Interviewer: The target is the Rho termination factor-like N-terminal domain-containing protein from an unclassified Symploca.

Target sequence: MQLKELRQKAKSLGVIRYSKLRKAELEWLILKRERGQSIPLKHLKPQLILKQLTQKPAWEWERVELSALSCKCLEALSYIMGIPKSGKKEEKIQRLLDMAEVRKAIQEFKPPERISSTDPNERDNWKQICDVAQQLADKYLGRELRAFCLKVKRFAVSTKWGMAMSLLSWRSECNARGQRFVQEMRTARKQIKQQENQQVVQQLAA

Starting minibinder: MSNLSEEEIQSFFERFLEIHKEDPSFALMSLKEVILEADDDPEGMTKAELMELHNYFVILYLKKNGFLEN

Here is the predicted structure of the unmutated complex.
Amino acid sequence: MQLKELRQKAKSLGVIRYSKLRKAELEWLILKRERGQSIPLKHLKPQLILKQLTQKPAWEWERVELSALSCKCLEALSYIMGIPKSGKKEEKIQRLLDMAEVRKAIQEFKPPERISSTDPNERDNWKQICDVAQQLADKYLGRELRAFCLKVKRFAVSTKWGMAMSLLSWRSECNARGQRFVQEMRTARKQIKQQENQQVVQQLAA
Amino acid sequence: MSNLSEEEIQSFFERFLEIHKEDPSFALMSLKEVILEADDDPEGMTKAELMELHNYFVILYLKKNGFLEN
């Protein structure tokens, strides 16, 4: 197979920078892609890289994985994460890692569904929430917390502790919406599967 | 792994955007974390099916906003 034909086939399989690869390297990458085997991220189209990265939590992203991405791919991730996309490659990577850490801290916190300071049983839950908010306030920069509050349309109160409390409250609200959406999708799929099964049963009975 | 049609995926994506019209980019990433904590539901959708649907949402969202070619 001619080198030009190998390059076109590699391109169709989502391989990038194929013009810089030797014939043997192209043949090896094509074979791995056709067999569904992993190849180094530097050889994949941004859509395929984004698929691999977005299938795990952002706090599991590593600097080496992000460093393998083009600036355009890093900008797409920054857009999804709701952070600035400008600056040098290293600045984009650092902002992504910083936001991933904020998301880790927020997502690992499991507050009670209700917050009340007047019920004795809820006072312990309130204390736990306040302790986590203080930990977030101690760990992260005020500008980071403020930017996140503004992104989710929360008032940027003057204290880091206050911003942390707003983010924890927002996390509870956002998770509830996400859980409702998952339930809606599952219900819709069950209905579709029931309709398809009834159609098959009717056709077999005829 | 995915039995979802393109029409089903698009319909679910439009419903997702309707529910999360105020904060769609953040909600998209938070949905991933919700799915990772969810139990399997083979009668509805497994976690693997939900994760694949989420990946389609990411691609559709980026295309909608001009970061990827249609």

Designer: All structures and binding effects here are computed, and would need experiments to confirm them.

Interviewer: What does Tyr56→Asp do in the binder's third helix?

Designer: Predicted binding is about the same, so the starting design remains the running best. Neither side chain keeps hold of the target. Neighbouring binder Asn55 gains a hydrogen bond to target Thr54, without evident benefit.

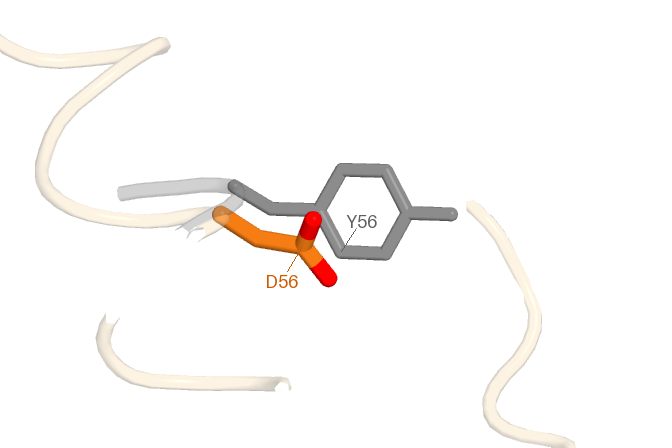
Binder Tyr56→Asp, with the old side chain gray and the new one orange; target residues, blue in close-ups, are too distant to appear here. Each close-up shows one of several predicted models, with close polar atoms joined by dashes; the text counts only contacts that most of the models share.

Interviewer: What about His20→Tyr in the first helix, Phe26→Tyr in the following loop and Ser30→Ala in the second helix?

Designer: This variant underperforms in silico and is dropped. Binder Tyr20 lies against target Arg177 as histidine did, but now hydrogen-bonds to the backbone of Arg177 and Gly178. Binder Tyr26 adds a hydrogen bond to target Trp170 while losing Phe148 and Val152, and binder Ala30 settles against target Cys174. The lost nonpolar contact may outweigh the gains, though no mutation is tested alone.

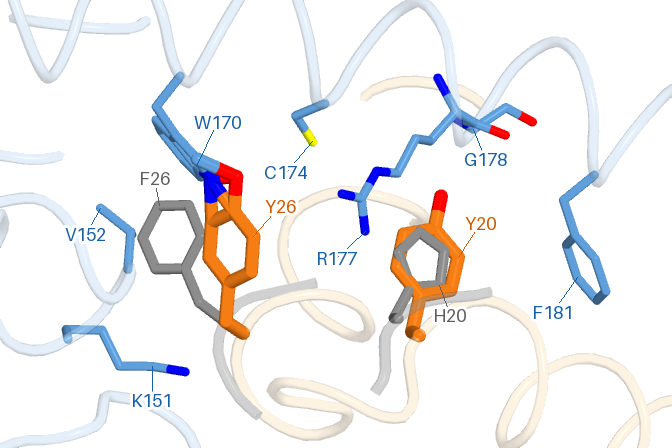
Binder Phe26→Tyr and His20→Tyr, with target residues including Val152, Trp170, Arg177 and Gly178.

Interviewer: And Leu31→Lys, in the second helix?

Designer: Predicted binding is far weaker, so leucine stays. It rests against target Gly178 and Phe181, whereas the lysine variant cannot be placed reliably on the target. A plausible reason is the cost of burying a charge against a nonpolar patch.

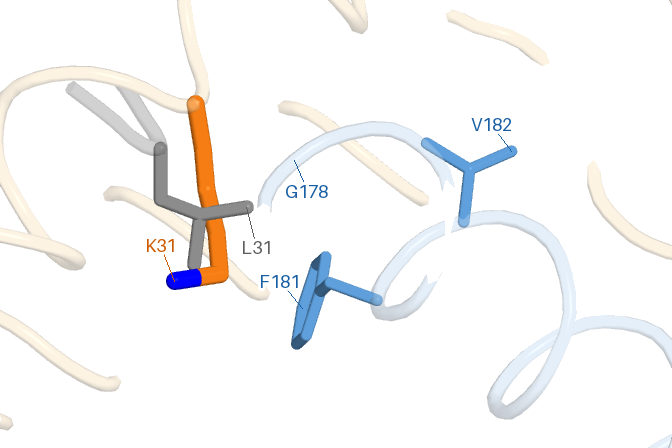
Binder Leu31→Lys beside target Gly178, Phe181 and Val182.

Interviewer: How do the loop mutations Asp23→Asn and Ser25→Asp fare with Leu36→Lys in the second helix?

Designer: They are predicted to weaken binding and are not kept. Binder Asp23 forms a salt bridge with target Arg177; neutral asparagine gives that up and touches target Val152 and Trp170. Binder position 25 trades contact with target Ile80 for a salt bridge to Lys151, while position 36 has no lasting partner either way. Losing the Arg177 pairing is a possible cause, but the effects are mixed together.

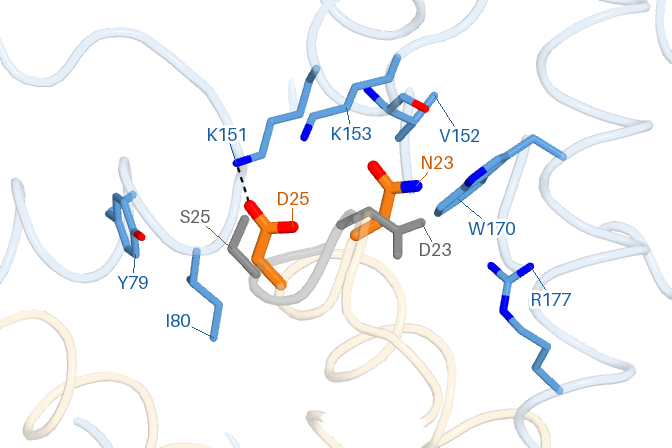
Binder Asp23→Asn and Ser25→Asp, with target residues including Ile80, Lys151, Trp170 and Arg177.

Interviewer: What happens with Asn55→Ser in the third helix?

Designer: Predicted affinity hardly moves, and the running best stands. Asparagine only grazes target Lys51 and Gln55, while serine contacts the former and hydrogen-bonds to the latter. Meanwhile, binder Phe26 loses target Phe148, which may offset the gain.

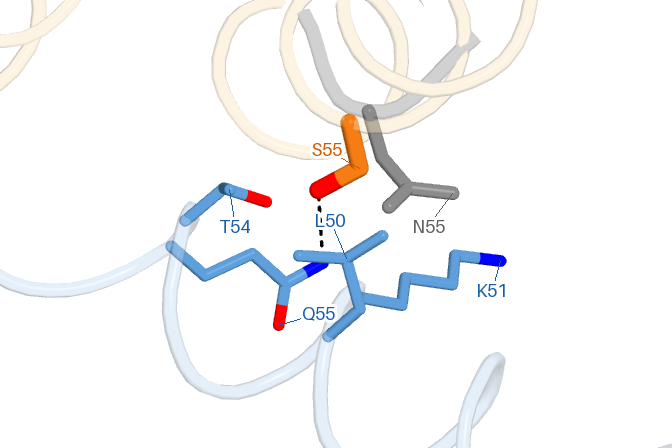
Binder Asn55→Ser near target Leu50, Lys51, Thr54 and Gln55.

Interviewer: And Gly44→Tyr, in the loop before that helix?

Designer: Predicted affinity is much lower, so glycine remains. Its backbone hydrogen-bonds to target Lys193. With tyrosine, that bond shifts to target Arg189 and the side chain lies along Lys190 and Lys193. Other contacts appear, but binder Arg15 and Ile19 lose target Phe181, and binder Glu8 loses target Ile192. The loop may need glycine's flexibility or small size for the first helix to sit well.

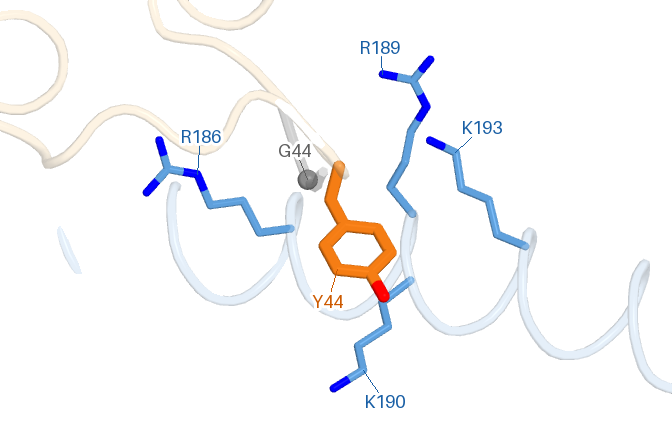
Binder Gly44→Tyr with target Arg186, Arg189, Lys190 and Lys193.

Interviewer: What comes of Lys32→Gln in the second helix, with Ala38→Val and Met45→Leu in the loop after it?

Designer: Predicted binding is stronger, and this variant becomes the running best. Binder Lys32 leans on target Lys56, placing like charges close together; neutral glutamine instead hydrogen-bonds to the target backbone at Thr54 and Lys56. Binder Val38, like alanine, only brushes target Arg186. Binder Leu45 keeps contact with target Met185 and Arg189 and the backbone hydrogen bond to Arg186, and binder Glu49 gains a salt bridge to that same Arg189. The glutamine offers an appealing explanation, but the credit belongs to the set.

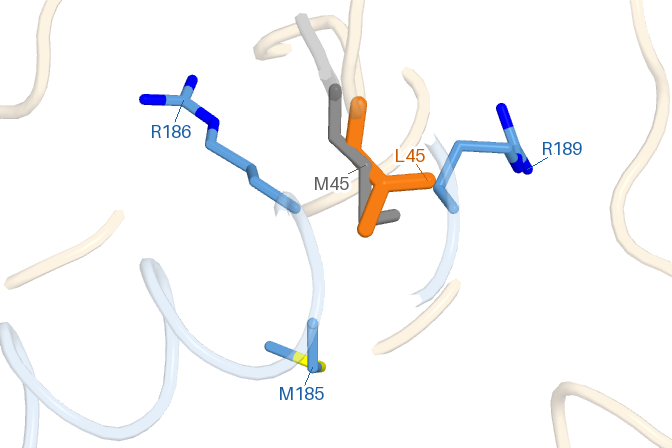
Binder Met45→Leu beside target Met185, Arg186 and Arg189.

Interviewer: How does Val34→Tyr in the second helix compare with that?

Designer: It performs about equally in silico, and valine stays. Both residues touch target Gly178 and Gln179, but tyrosine reaches Val182 in place of Asn175. With contacts also gained and lost elsewhere, the larger ring seems merely to redistribute the packing.

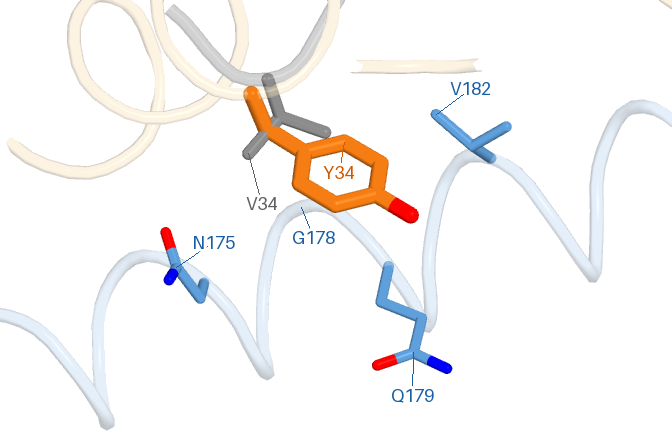
Binder Val34→Tyr with target Asn175, Gly178, Gln179 and Val182.

Interviewer: What about Glu22→Asp in the first helix, with the loop mutations Asp41→Glu and Leu45→Arg?

Designer: Together they are predicted to weaken binding greatly, and none is kept. Binder position 22 has no stable partner before or after. Binder Asp41 forms salt bridges with target Arg186 and Lys190, which Glu41 fails to retain despite its equal charge. Binder Arg45 loses leucine's contacts with target Met185 and Arg189, along with the backbone bond to Arg186. The loop appears to disengage, perhaps because arginine is unwelcome beside so much positive charge, though the blame cannot be assigned.

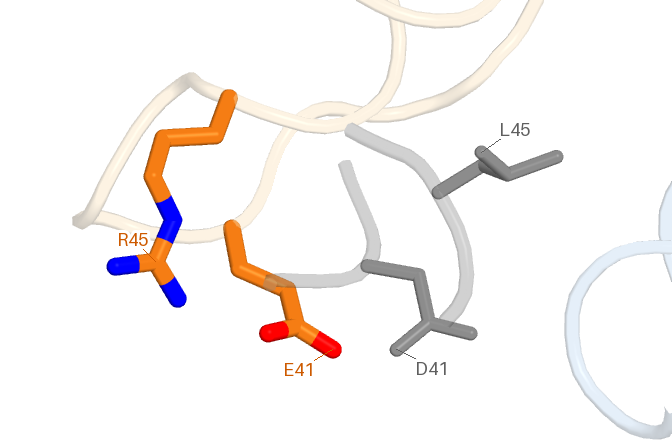
Binder Leu45→Arg and Asp41→Glu, with the old binder laid onto the new pose and no target residue near enough to draw.

Interviewer: What does Tyr56→Asp do on the current running best?

Designer: Here it is predicted to strengthen binding, and it is carried forward. Tyrosine has no lasting contact, whereas aspartate forms a salt bridge with target Lys51, which binder Ile59 now touches too. In the starting design, the same mutation makes no such bridge and no clear difference. The intervening mutations may have shifted the binder enough to let the charges pair.

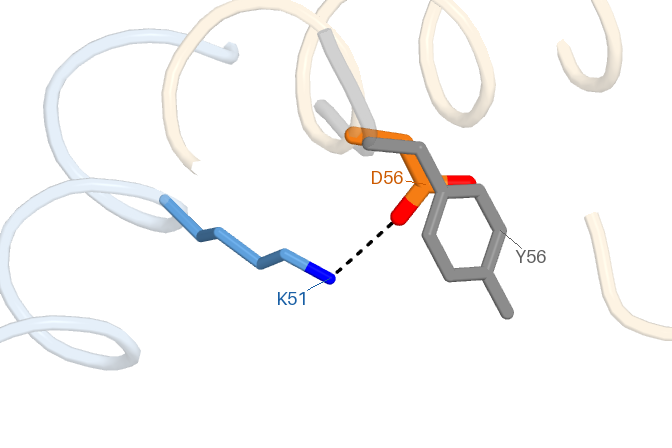
Binder Tyr56→Asp beside target Lys51.

Interviewer: And Ala27→Asp, in the loop before the second helix?

Designer: This variant outperforms the running best in silico and replaces it. Alanine has no regular partner, but aspartate makes a salt bridge with target Arg103. Nearby, binder Ser25 gains a hydrogen bond to target Trp170, and binder Ile19 and Asp23 settle against target Arg177, although binder His20 loses that packing. The new charge pair plausibly anchors the loop.

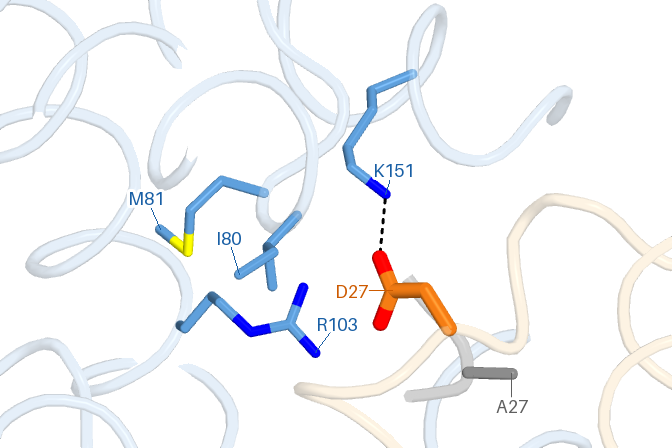
Binder Ala27→Asp with target Ile80, Met81, Arg103 and Lys151.

Interviewer: What about Ser25→Asp alone, in the same loop?

Designer: Predicted binding is essentially unchanged, so serine stays. Aspartate still touches target Trp170, but exchanges serine's hydrogen bond to it for a salt bridge with target Arg154. A charge pair may add little when it displaces another polar interaction.

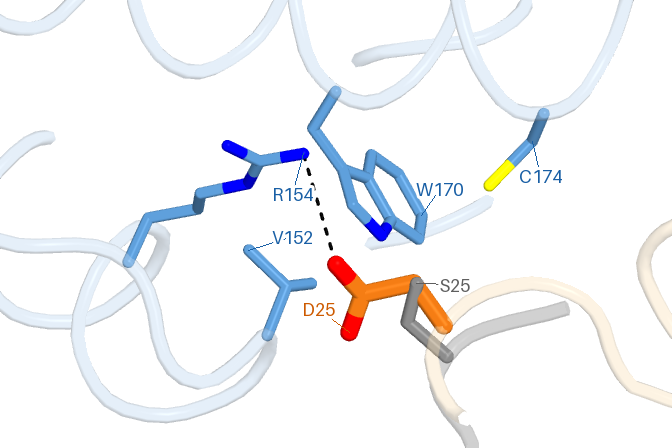
Binder Ser25→Asp near target Val152, Arg154, Trp170 and Cys174.

Interviewer: How does Leu53→Arg fare in the third helix?

Designer: It comes out level in silico and is not adopted. Leucine rests on target Met185, which arginine only skims. Binder Glu8 also loses its salt bridge to target Arg189, while binder Leu4 and Phe12 gain contact with target Ala188 and Phe181, respectively, possibly compensating.

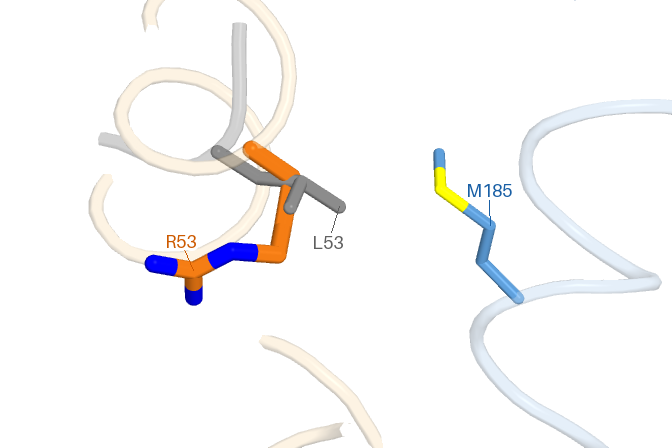
Binder Leu53→Arg beside target Met185.

Interviewer: And Leu53→Ile?

Designer: Predicted affinity is again similar, and leucine remains. Isoleucine also makes only glancing contact with target Met185. Since both charged and nonpolar replacements are tolerated, close packing here probably contributes little.

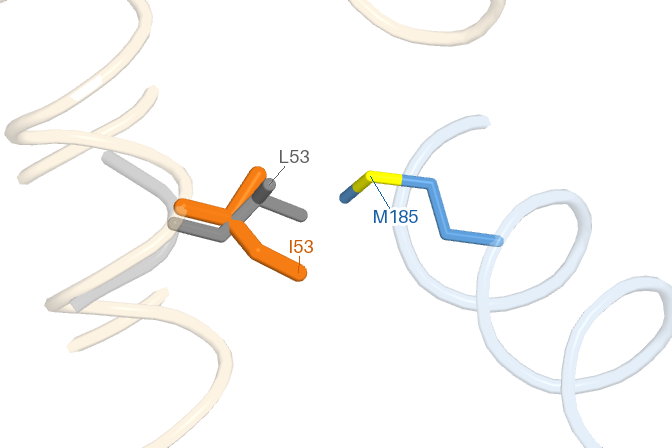
Binder Leu53→Ile beside target Met185.

Interviewer: What does Phe67→Leu do in the binder's tail?

Designer: It leaves predicted binding about where it was, so phenylalanine stays. The ring touches target Glu75, Ala76, Tyr79 and Lys85, while leucine retains only Tyr79. That suggests the ring's wider reach is dispensable.

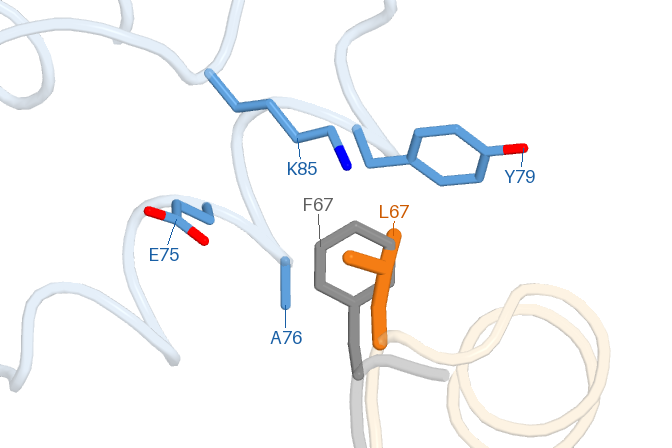
Binder Phe67→Leu with target Glu75, Ala76, Tyr79 and Lys85.

Interviewer: And Asp39→Asn, in the loop after the second helix?

Designer: There is no appreciable change in predicted affinity, and the running best holds. Either residue hydrogen-bonds to target Arg186 through its own backbone, which probably explains why the side chain's charge matters little.

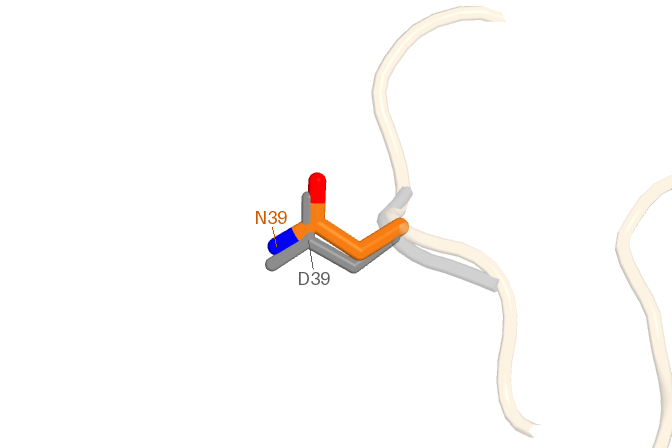
Binder Asp39→Asn, with no target residue close enough to draw.

Interviewer: What about Glu8→Tyr, Ser30→Met and Leu62→Met, one in each helix?

Designer: This variant underperforms by a wide margin in silico and is discarded. Binder Tyr8 spreads across target Met185, Ala188, Arg189 and Ile192 and hydrogen-bonds to the Met185 backbone, but sacrifices glutamate's salt bridge to Arg189. Binder Met30 exchanges serine's hydrogen bond to target Arg103 for contact with Trp170 and Cys174. Binder Met62 keeps leucine's partners and adds target Leu77. Lost polar interactions or added bulk could be responsible. The Glu8 bridge alone is an unconvincing explanation, since Leu53→Arg loses it without a clear penalty.

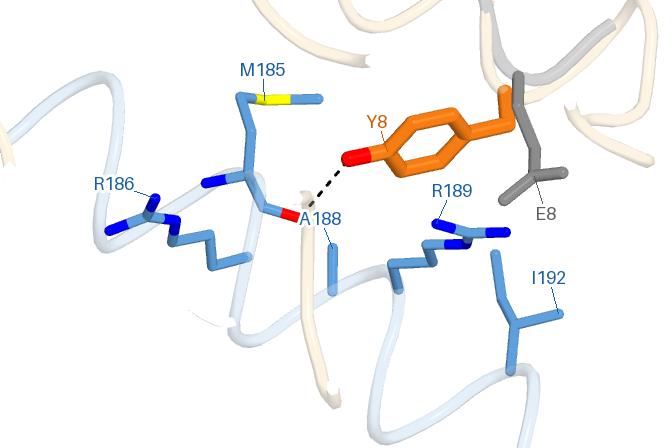
Binder Glu8→Tyr with target Met185, Arg186, Ala188, Arg189 and Ile192.

Interviewer: How does Lys47→Asn fare in the third helix?

Designer: Predicted binding is much the same, and lysine is retained. It scarcely reaches target Arg186, whereas asparagine forms a hydrogen bond to it. The contacts do not explain why this brings no gain.

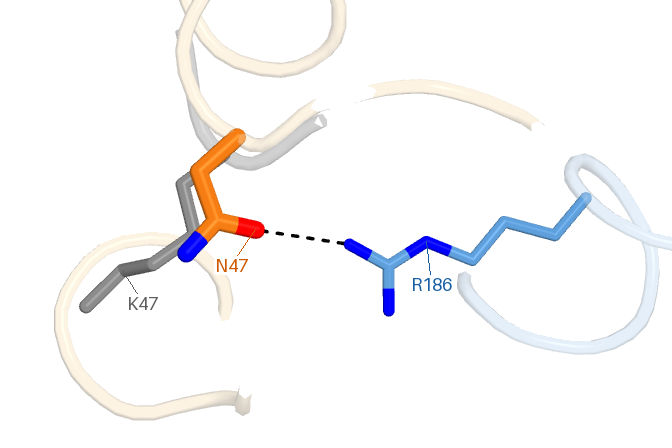
Binder Lys47→Asn beside target Arg186.

Interviewer: Which design is best overall?

Designer: The one carrying Ala27→Asp, Lys32→Gln, Ala38→Val, Met45→Leu and Tyr56→Asp. Its predicted binding is far stronger than the starting design's, and its interface is modelled with confidence.

Its sequence: MSNLSEEEIQSFFERFLEIHKEDPSFDLMSLQEVILEVDDDPEGLTKAELMELHNDFVILYLKKNGFLEN

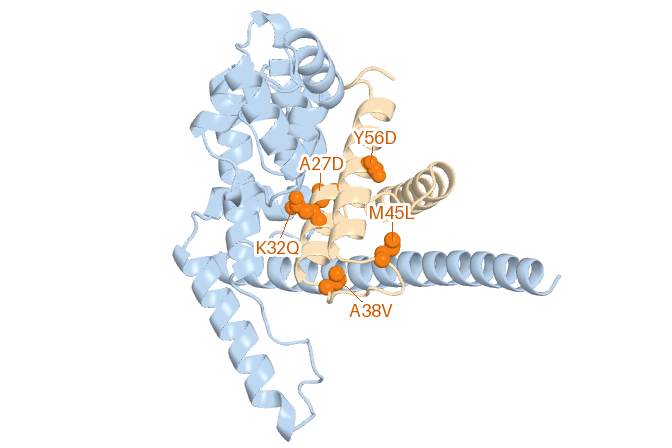
The whole final complex, with the target pale blue, the binder pale orange and the side chains that differ from the start as orange spheres.

Interviewer: What does this target want from a binder?

Designer: The predictions favor nonpolar packing combined with well-placed acidic side chains. Binder Phe16, Ile19, Leu31 and Phe57 gather around target Phe181, binder Phe12 and Leu45 cover target Met185, and binder Met29 and Leu62 meet target Ile80. Among the charges, binder Asp23 pairs with target Arg177, and binder Asp41 with target Arg186 and Lys190.

The clearest predicted gains from single mutations put aspartate at previously idle binder positions: 27, facing target Arg103, and 56, near target Lys51. The latter depends on context, and its bridge is not a steady feature of the final model. Glutamine at binder position 32, bonding to the target backbone, is favored as part of a set.

The predictions argue against lysine at binder position 31, a bulky replacement for Gly44, and combinations that strip the contacts of Asp23 or of Asp41 and Leu45. Binder positions 34, 39, 47, 53, 55 and 67 tolerate the replacements tried. Extra contacts alone do not ensure higher predicted affinity, so the favored approach is to add complementary charges while preserving the nonpolar packing and the loops' hold on the target.